The target is a DinB superfamily protein from Cyclobacterium, or possibly one domain of it. Its binding site is a helical surface of mixed charged and hydrophobic side chains, flanked by loops.

Target sequence: MYPIGRFQQPKSISLEALSSAILGIHRFPEAVAGLLTDLPEERLDSRYRPGGWTIRQLVHHLADSHMNAYMRFKLALTEETPVIKPYKENHWAALADSKLGIDVSVQLLAGIHERWCFLMQNMDESQWIRRFFHPEQKQSIALNVSALAYDWHGRHHLAHIRLAKLSK

Starting minibinder, 83 residues: GKTFANGYDAMMYAYNEAKGLLSDDHLREAESLLDRAKERDPDGNVDFGEYEDLDIYMDFMEVIHNHGSQEAAQVLKDYYESQ

Backbone model:
Amino acid sequence: MYPIGRFQQPKSISLEALSSAILGIHRFPEAVAGLLTDLPEERLDSRYRPGGWTIRQLVHHLADSHMNAYMRFKLALTEETPVIKPYKENHWAALADSKLGIDVSVQLLAGIHERWCFLMQNMDESQWIRRFFHPEQKQSIALNVSALAYDWHGRHHLAHIRLAKLSK
Amino acid sequence: GKTFANGYDAMMYAYNEAKGLLSDDHLREAESLLDRAKERDPDGNVDFGEYEDLDIYMDFMEVIHNHGSQEAAQVLKDYYESQ
């Protein structure tokens, strides 16, 4: 289900927990940009571990991943438990646009998050419990759970960028 | 490689490997992070699922890497990756 695998879904989600997750999601593009400030171009091809993604691949993946998450929010808000389309993230990371410099995806991430967070800040209780169905995970996922999962996911990708910067 | 019973033991190992290389300011920073980790869990467990635990561990790894020993920092990276 969740890419990192260690996210533990709470039994119930308090307004405080949800507000904290929204704030984390809102600050995420700035946190990514901050970690990448003054990083030389040649360091973008450093990996956080052998066989893992480079910083370049990870940053483009963040834009792709969060674009998909944002679209899933809009689908769940406008349809009844829509089936989302999973994507092959490793295959996407191998496409030609993943070789670009990272600024375009940092900008894309910022734009996506501005709209996504505005949407979230204007959702009521009935909207937060709306769901989408994930066919690979074979379960429906509520939007409030998805927000917590993406806040968690974002923090771990920040950790991966931090790890990759320590590698040579 | 090296194995540890918990995250704090990995941090203490890296601290002991690096402490002779750290400036006084960075030594105090590393010790403060160790104290914070122990305060969060006296049994030494570092729960990478908890935001503060993860941040403490990553801040500590950066201090060790940037101002101490890259070999010791690699031990911390390997421990994180094994969890």
């Amino acid at each position: 289900m969740y890419p990192i695998g260690r996210f533990q879904q709470p039994k119930s989600i308090s307004l405080e927990a949800l507000s904290s997750a929204i704030l984390g999601i809102h600050r995420f593009p700035e946190a990514v940009a901050g970690l990448l400030t003054d990083l030389p171009e040649e360091r973008l091809d450093s990996r956080y571990r052998p066989g893992g993604w480079t910083i370049r691949q990870l940053v483009h993946h963040l834009a792709d991943s969060h674009m998909n998450a944002y679209m899933r929010f809009k689908l769940a808000l406008t349809e009844e438990t829509p089936v989302i389309k999973p994507y092959k993230e490793n295959h996407w990371a191998a496409l030609a646009d993943s070789k670009l410099g990272i600024d375009v995806s940092v900008q894309l991430l910022a734009g996506i998050h501005e709209r996504w967070c505005f949407l979230m800040q204007n959702m009521d209780e009935s909207q937060w419990i709306r769901r989408f169905f994930h066919p690979e995970q074979k379960q429906s996922i509520a939007l409030n759970v998805s927000a917590l999962a993406y806040d968690w996911h974002g923090r771990h990708h920040l950790a991966h960028i931090r790890l990759a910067k320590l590698s040579k | 490689g090296k194995t540890f019973a918990n995250g704090y033991d990995a941090m203490m190992y890296a601290y002991n490997e690096a402490k002779g290389l750290l400036s006084d300011d960075h030594l105090r920073e590393a010790e403060s992070l160790l104290d914070r980790a122990k305060e969060r869990d006296p049994d030494g467990n570092v729960d990478f699922g908890e935001y503060e635990d993860l941040d403490i561990y990553m801040d500590f790894m950066e201090v060790i890497h940037n101002h101490g020993s890259q070999e010791a920092a690699q031990v911390l990276k390997d421990y994180y990756e094994s969890q």

Every structure and outcome here is a computational prediction, not an assay result. Each round compares a variant with the parent, the best design so far.

## Round 1: M61I

Binder Met61, in helix 3, rests against target Leu163 and Leu166. Would M61I be a gain or a loss for binding?

Result: A predicted gain, and this variant becomes the parent. Ile61 contacts only Leu163, while binder Met58 gains contact with target Arg162. The stiffer, branched side chain may fit this hydrophobic patch better.

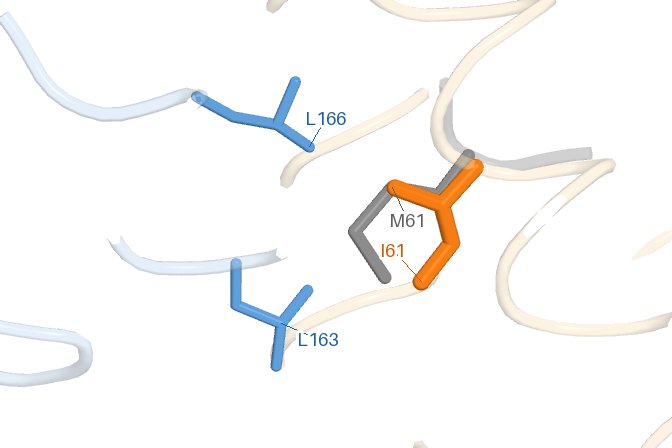
M61I beside target Leu163 and Leu166, with the old side chain gray, the new one orange and target residues blue. These views use one predicted model apiece and draw its polar contacts as dashes; the description keeps to bonds found in a majority of the models.

## Round 2: M58D/H65V/Y80S

Binder Met58 covers target Ala159, Arg162 and Leu163. Binder His65 hydrogen-bonds to the target's Leu166 backbone, and Tyr80 to target His156 while touching Leu163. Is M58D/H65V/Y80S worse at binding than the parent?

Result: Yes, it is predicted to be far worse. No reliable bound arrangement emerges. Putting a charge against a hydrophobic patch and removing an aromatic ring could both hurt, but their effects cannot be separated.

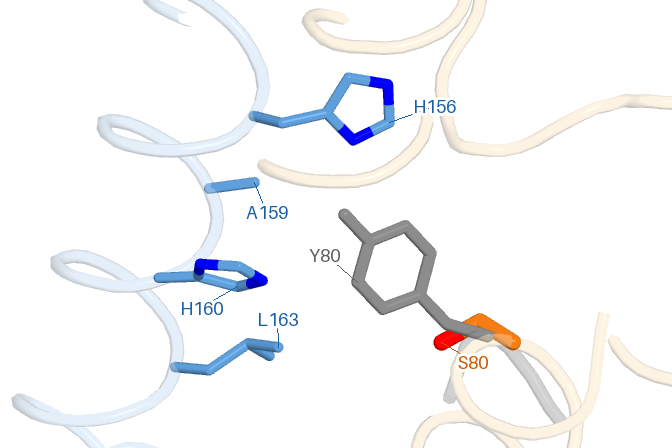
Y80S overlaid on the parent's pose, near target His156, Ala159, His160 and Leu163.

## Round 3: H65W/N66W

Binder His65 lies against target Leu166 and bonds to its backbone, while neighboring Asn66 only grazes it. With H65W/N66W, would the binder hold on more firmly?

Result: No, it is expected to hold about as firmly, and the parent stays. Both tryptophans contact Leu166, and Trp65 also reaches target Ser167 and Lys168. The added contact may merely offset the lost hydrogen bond.

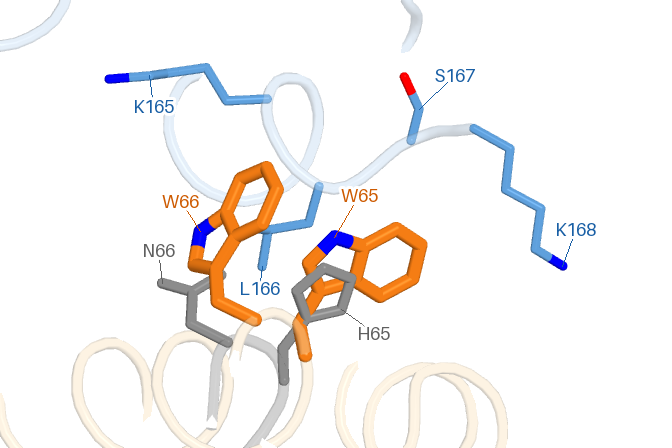
H65W/N66W beside target Leu166, Ser167 and Lys168.

## Round 4: F48L/D59L/N66L

On the binder, Phe48 makes a backbone hydrogen bond to target His156, Asp59 forms a salt bridge with target Arg162, and Asn66 brushes target Leu166. What is the net effect of F48L/D59L/N66L?

Result: A large net loss in predicted binding, with no dependable pose. Leucine cannot replace aspartate's charge pairing, which is one plausible cause, though the other substitutions may contribute.

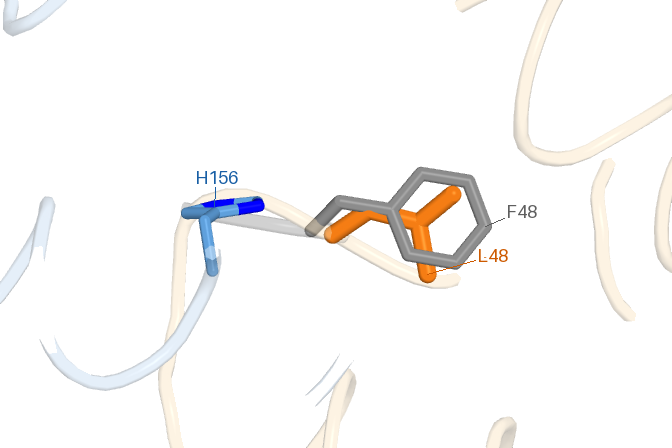
F48L overlaid on the parent's pose, near target His156.

## Round 5: E62H

Binder Glu62 forms a salt bridge with target Arg162 and touches Leu166. What's the likely effect of E62H?

Result: Likely a loss in computed binding. His62 touches both residues, but the salt bridge is gone. Histidine is mostly neutral, so the negative charge appears to matter here.

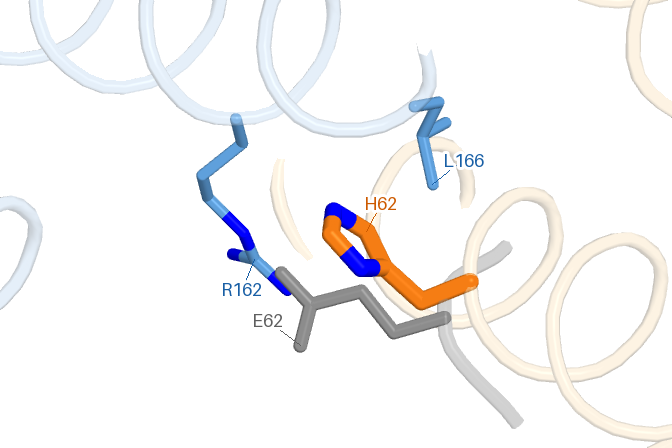
E62H beside target Arg162 and Leu166.

## Round 6: H65M/Y80Q

Binder His65 bonds to the target's Leu166 backbone, and binder Tyr80 engages target His156 and Leu163. How would you sum up the consequence of H65M/Y80Q?

Result: Greatly reduced predicted binding, without a trustworthy pose. As in round 2, both positions change together. Since round 3 tolerates replacing His65, suspicion falls on losing the Tyr80 ring, though no variant isolates it.

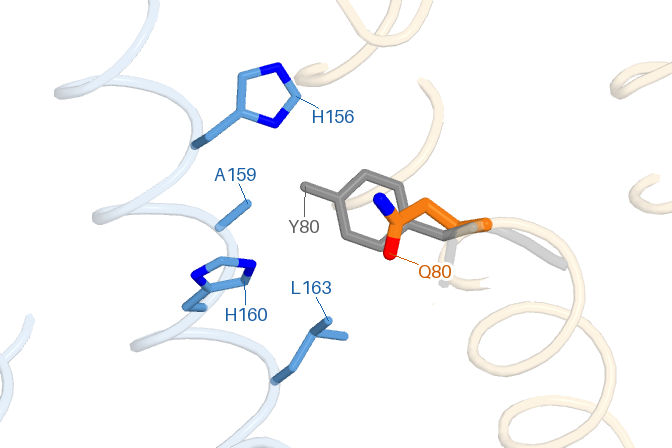
Y80Q overlaid on the parent's pose, near target His156, Ala159, His160 and Leu163.

## Round 7: E81D

Binder Glu81, in helix 4, skims target Tyr48, Arg49 and Leu163. Would E81D be a gain or a loss?

Result: Neither one in the prediction, so the parent stays. Asp81 meets Tyr48 and hydrogen-bonds to it. Such a bond may earn little because it replaces bonds to water.

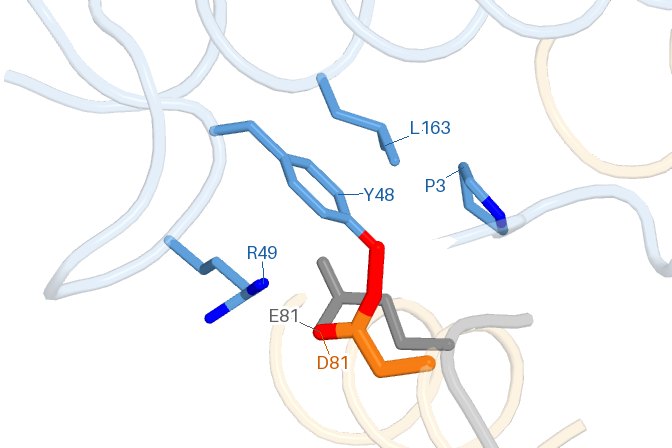
E81D beside target Tyr48, Arg49 and Leu163.

## Round 8: I61W/H65L

Binder Ile61 sits against target Leu163, and binder His65 against target Leu166. Is I61W/H65L worse at binding than the parent?

Result: Yes, it is predicted to be worse. Both new side chains contact Leu166, the hydrogen bond to its backbone disappears, and the binder shifts. Tryptophan may be too bulky for isoleucine's place on Leu163.

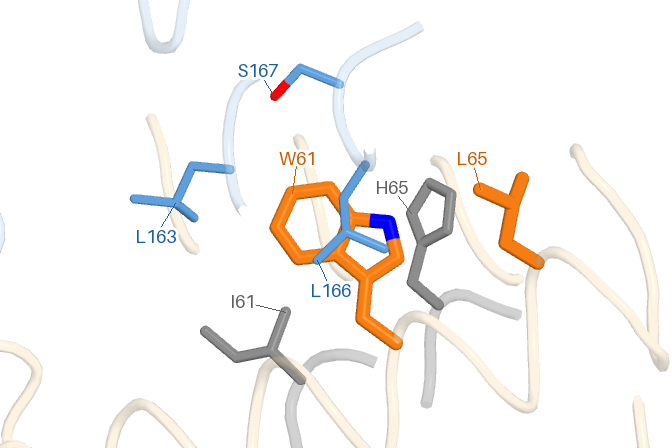
I61W/H65L beside target Leu163, Leu166 and Ser167.

## Round 9: F48H/Y51E/I61V

Binder Phe48 has its backbone bond to target His156, Tyr51 hydrogen-bonds to target Asp151 and leans on Arg155, and Ile61 meets target Leu163. Would F48H/Y51E/I61V hold the target more firmly?

Result: No, less firmly, as modelled. His48 keeps the backbone bond, Glu51 retains only Arg155, and Val61 hardly reaches Leu163. Thinner hydrophobic contact, or an acid placed near Asp151, could be responsible.

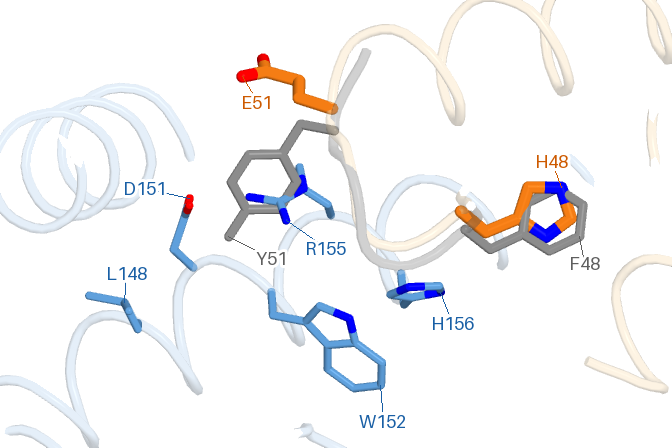
F48H/Y51E beside target Asp151, Trp152, Arg155 and His156.

## Round 10: M58W

Binder Met58 lies across target Ala159, Arg162 and Leu163. What is the net effect of M58W?

Result: A net loss in predicted binding. Trp58 touches the same residues, but the pose moves: binder His65 loses its bond to target Leu166, and binder Tyr80 leaves Leu163. The large ring probably pushes its neighbors out of position.

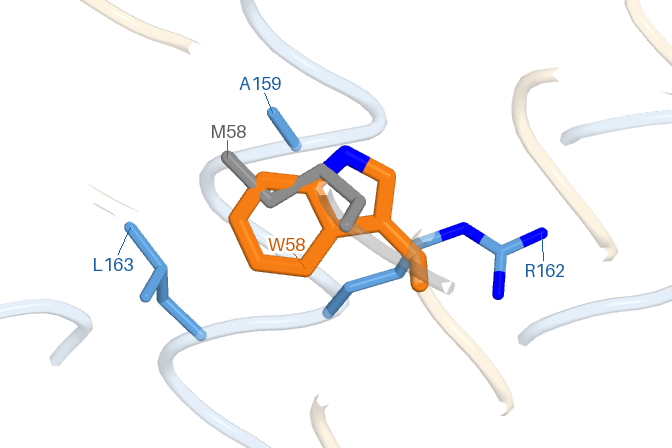
M58W beside target Ala159, Arg162 and Leu163.

## Round 11: G49N/Y51A

Binder Gly49, in a loop, scarcely reaches target Trp152, while binder Tyr51 engages target Asp151 and Arg155. What's the likely effect of G49N/Y51A?

Result: Likely a large gain in computed binding, and both substitutions carry forward. Asn49 lies against Trp152, hydrogen-bonds to it, and adds a backbone hydrogen bond to Arg155. Ala51 gives up Asp151 but still touches Arg155. Asparagine may anchor the loop while alanine makes room, though neither is tested alone.

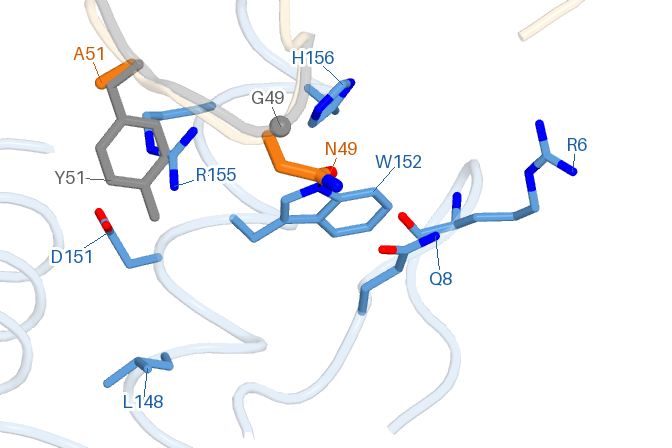
G49N/Y51A beside target Asp151, Trp152, Arg155 and His156.

## Round 12: E50D/N66D/E81L

Binder Glu50 and Asn66 graze target Arg155 and Leu166, respectively, and binder Glu81 now rests on target Arg49. How would you sum up E50D/N66D/E81L?

Result: Enhanced predicted binding, giving a new parent. Both aspartates remain peripheral. Leu81 contacts target Tyr48, Arg49 and Leu163, and binder Tyr80 gains target Ala159. Better hydrophobic packing by leucine is a plausible explanation, but it is not isolated.

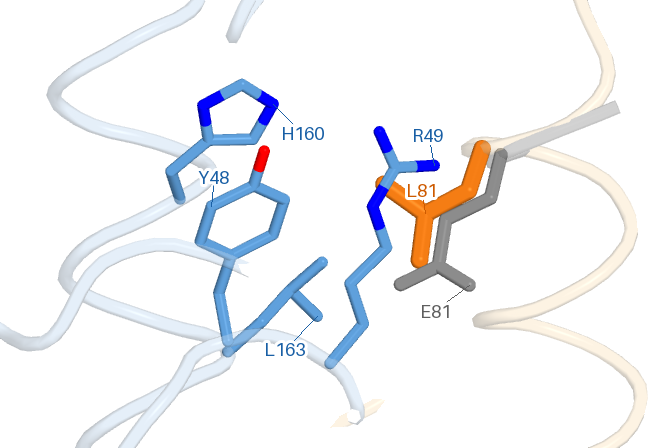
E81L beside target Tyr48, Arg49, His160 and Leu163.

## Round 13: K2L/A51K/D66N

On the binder, Lys2 has no lasting target contact, Ala51 touches target Arg155, and Asp66 skims target Leu166. Would K2L/A51K/D66N be a gain or a loss?

Result: Neither one is predicted, and the parent stays. Contacts are essentially unchanged, with Lys51 still against Arg155. These positions seem fairly tolerant, unless opposing effects cancel.

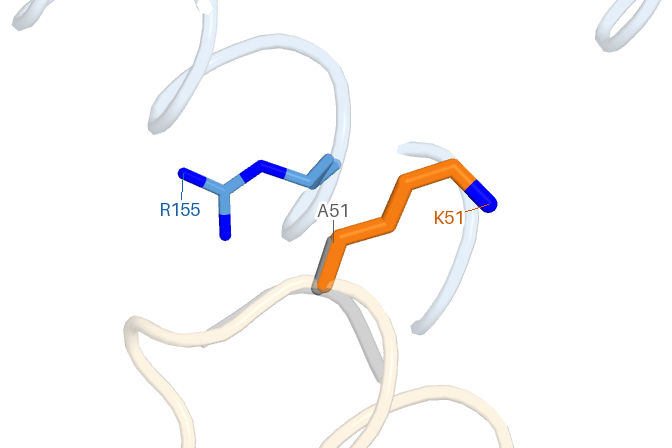
A51K beside target Arg155.

## Round 14: A10V/D59N/I61L

Binder Ala10, in helix 1, makes no consistent target contact. Binder Asp59 pairs with target Arg162, and Ile61 meets target Leu163. Is A10V/D59N/I61L worse at binding than the parent?

Result: Yes, far worse in the prediction. Asn59 makes a hydrogen bond in place of the salt bridge, Leu61 still touches Leu163, and Val10 stays out of the interface. The lost charge is a likely contributor, although altered shape at 61 or packing within the binder could also matter.

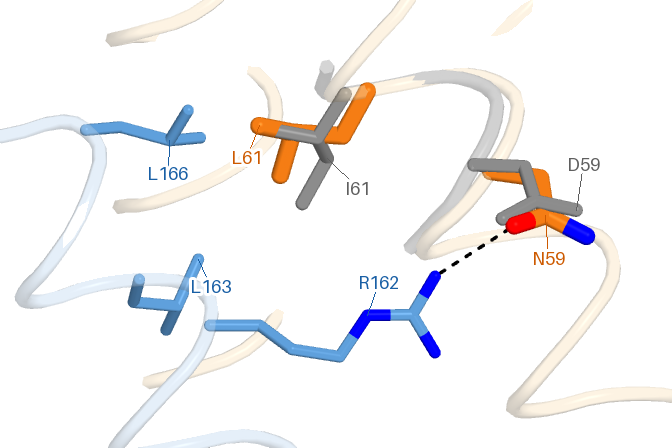
D59N/I61L beside target Arg162, Leu163 and Leu166.

## Round 15: M58F

Binder Met58 still spans target Ala159, Arg162 and Leu163. With M58F, would the binder hold on more firmly?

Result: No, it is expected to hold far less firmly. Phe58 keeps those contacts, but binder Ile61 loses Leu163. Together with round 10, this suggests that flexible methionine fits where rigid rings do not.

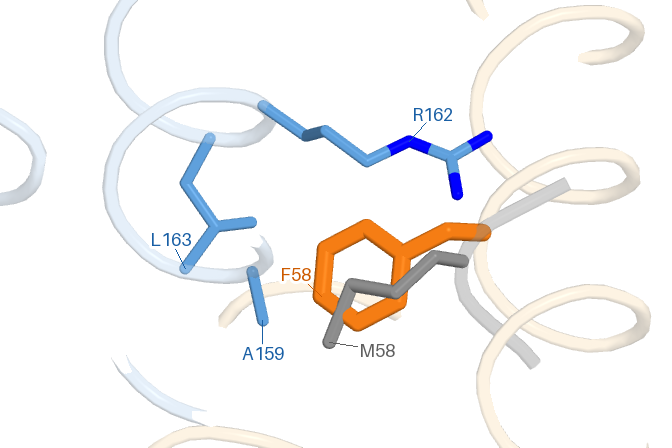
M58F beside target Ala159, Arg162 and Leu163.

## Round 16: D55Q/E62V

Binder Asp55 and Glu62 both form salt bridges with target Arg162, and Glu62 also touches target Leu166. What is the net effect of D55Q/E62V?

Result: A large net loss in predicted binding. Gln55 and Val62 make only glancing contact, and binder Leu54 slips off target Ala159. Removing negative charge around Arg162 again appears costly.

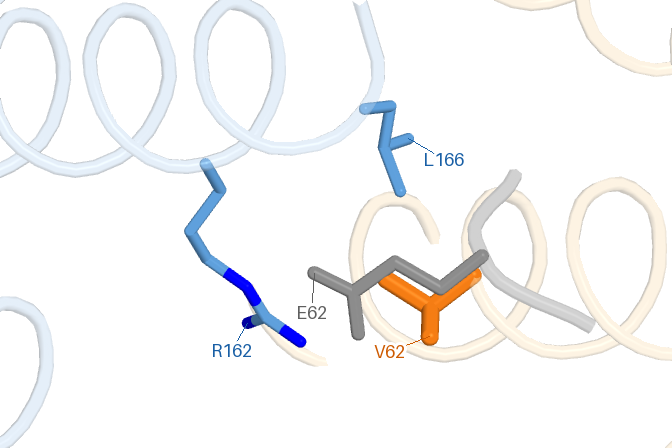
E62V beside target Arg162 and Leu166.

## What the target wants

The best design is the round 12 variant, G49N/E50D/Y51A/M61I/N66D/E81L relative to the start. It is predicted to bind far better than the starting design, with a confidently modelled interface.

Final sequence: GKTFANGYDAMMYAYNEAKGLLSDDHLREAESLLDRAKERDPDGNVDFNDAEDLDIYMDFIEVIHDHGSQEAAQVLKDYYLSQ

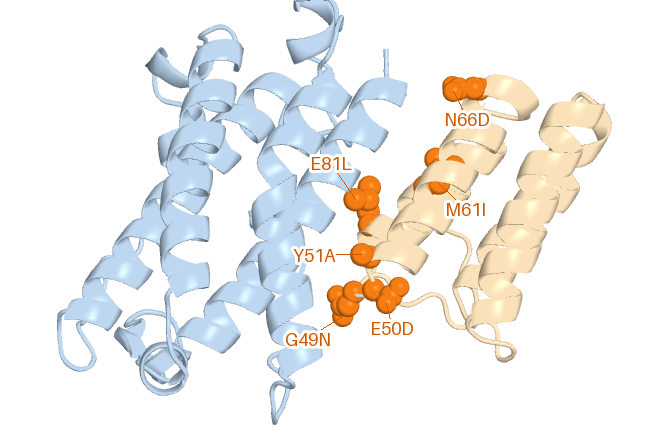
The final complex, with the target pale blue, the binder pale orange and side chains that differ from the start as orange spheres.

The predictions favor acidic side chains at binder positions 55, 59 and 62, surrounding target Arg162. On the hydrophobic patch around target Ala159 and Leu163, they favor the binder's flexible Met58 and branched Ile61. Support for aromatic Tyr80, which also bonds to target His156, and for aliphatic Leu81, which reaches target Tyr48 and Arg49, comes only from combined substitutions.

Near target Trp152 and Arg155, the favored binder pairs a hydrogen-bonding Asn49 with Ala51, although lysine at 51 appears tolerated, as does variation at 66. The predictions argue against aromatic rings at 58, and more tentatively against a bulky residue at 61 or a smaller polar one at 80. They also disfavor every tested variant that removes an acid facing target Arg162.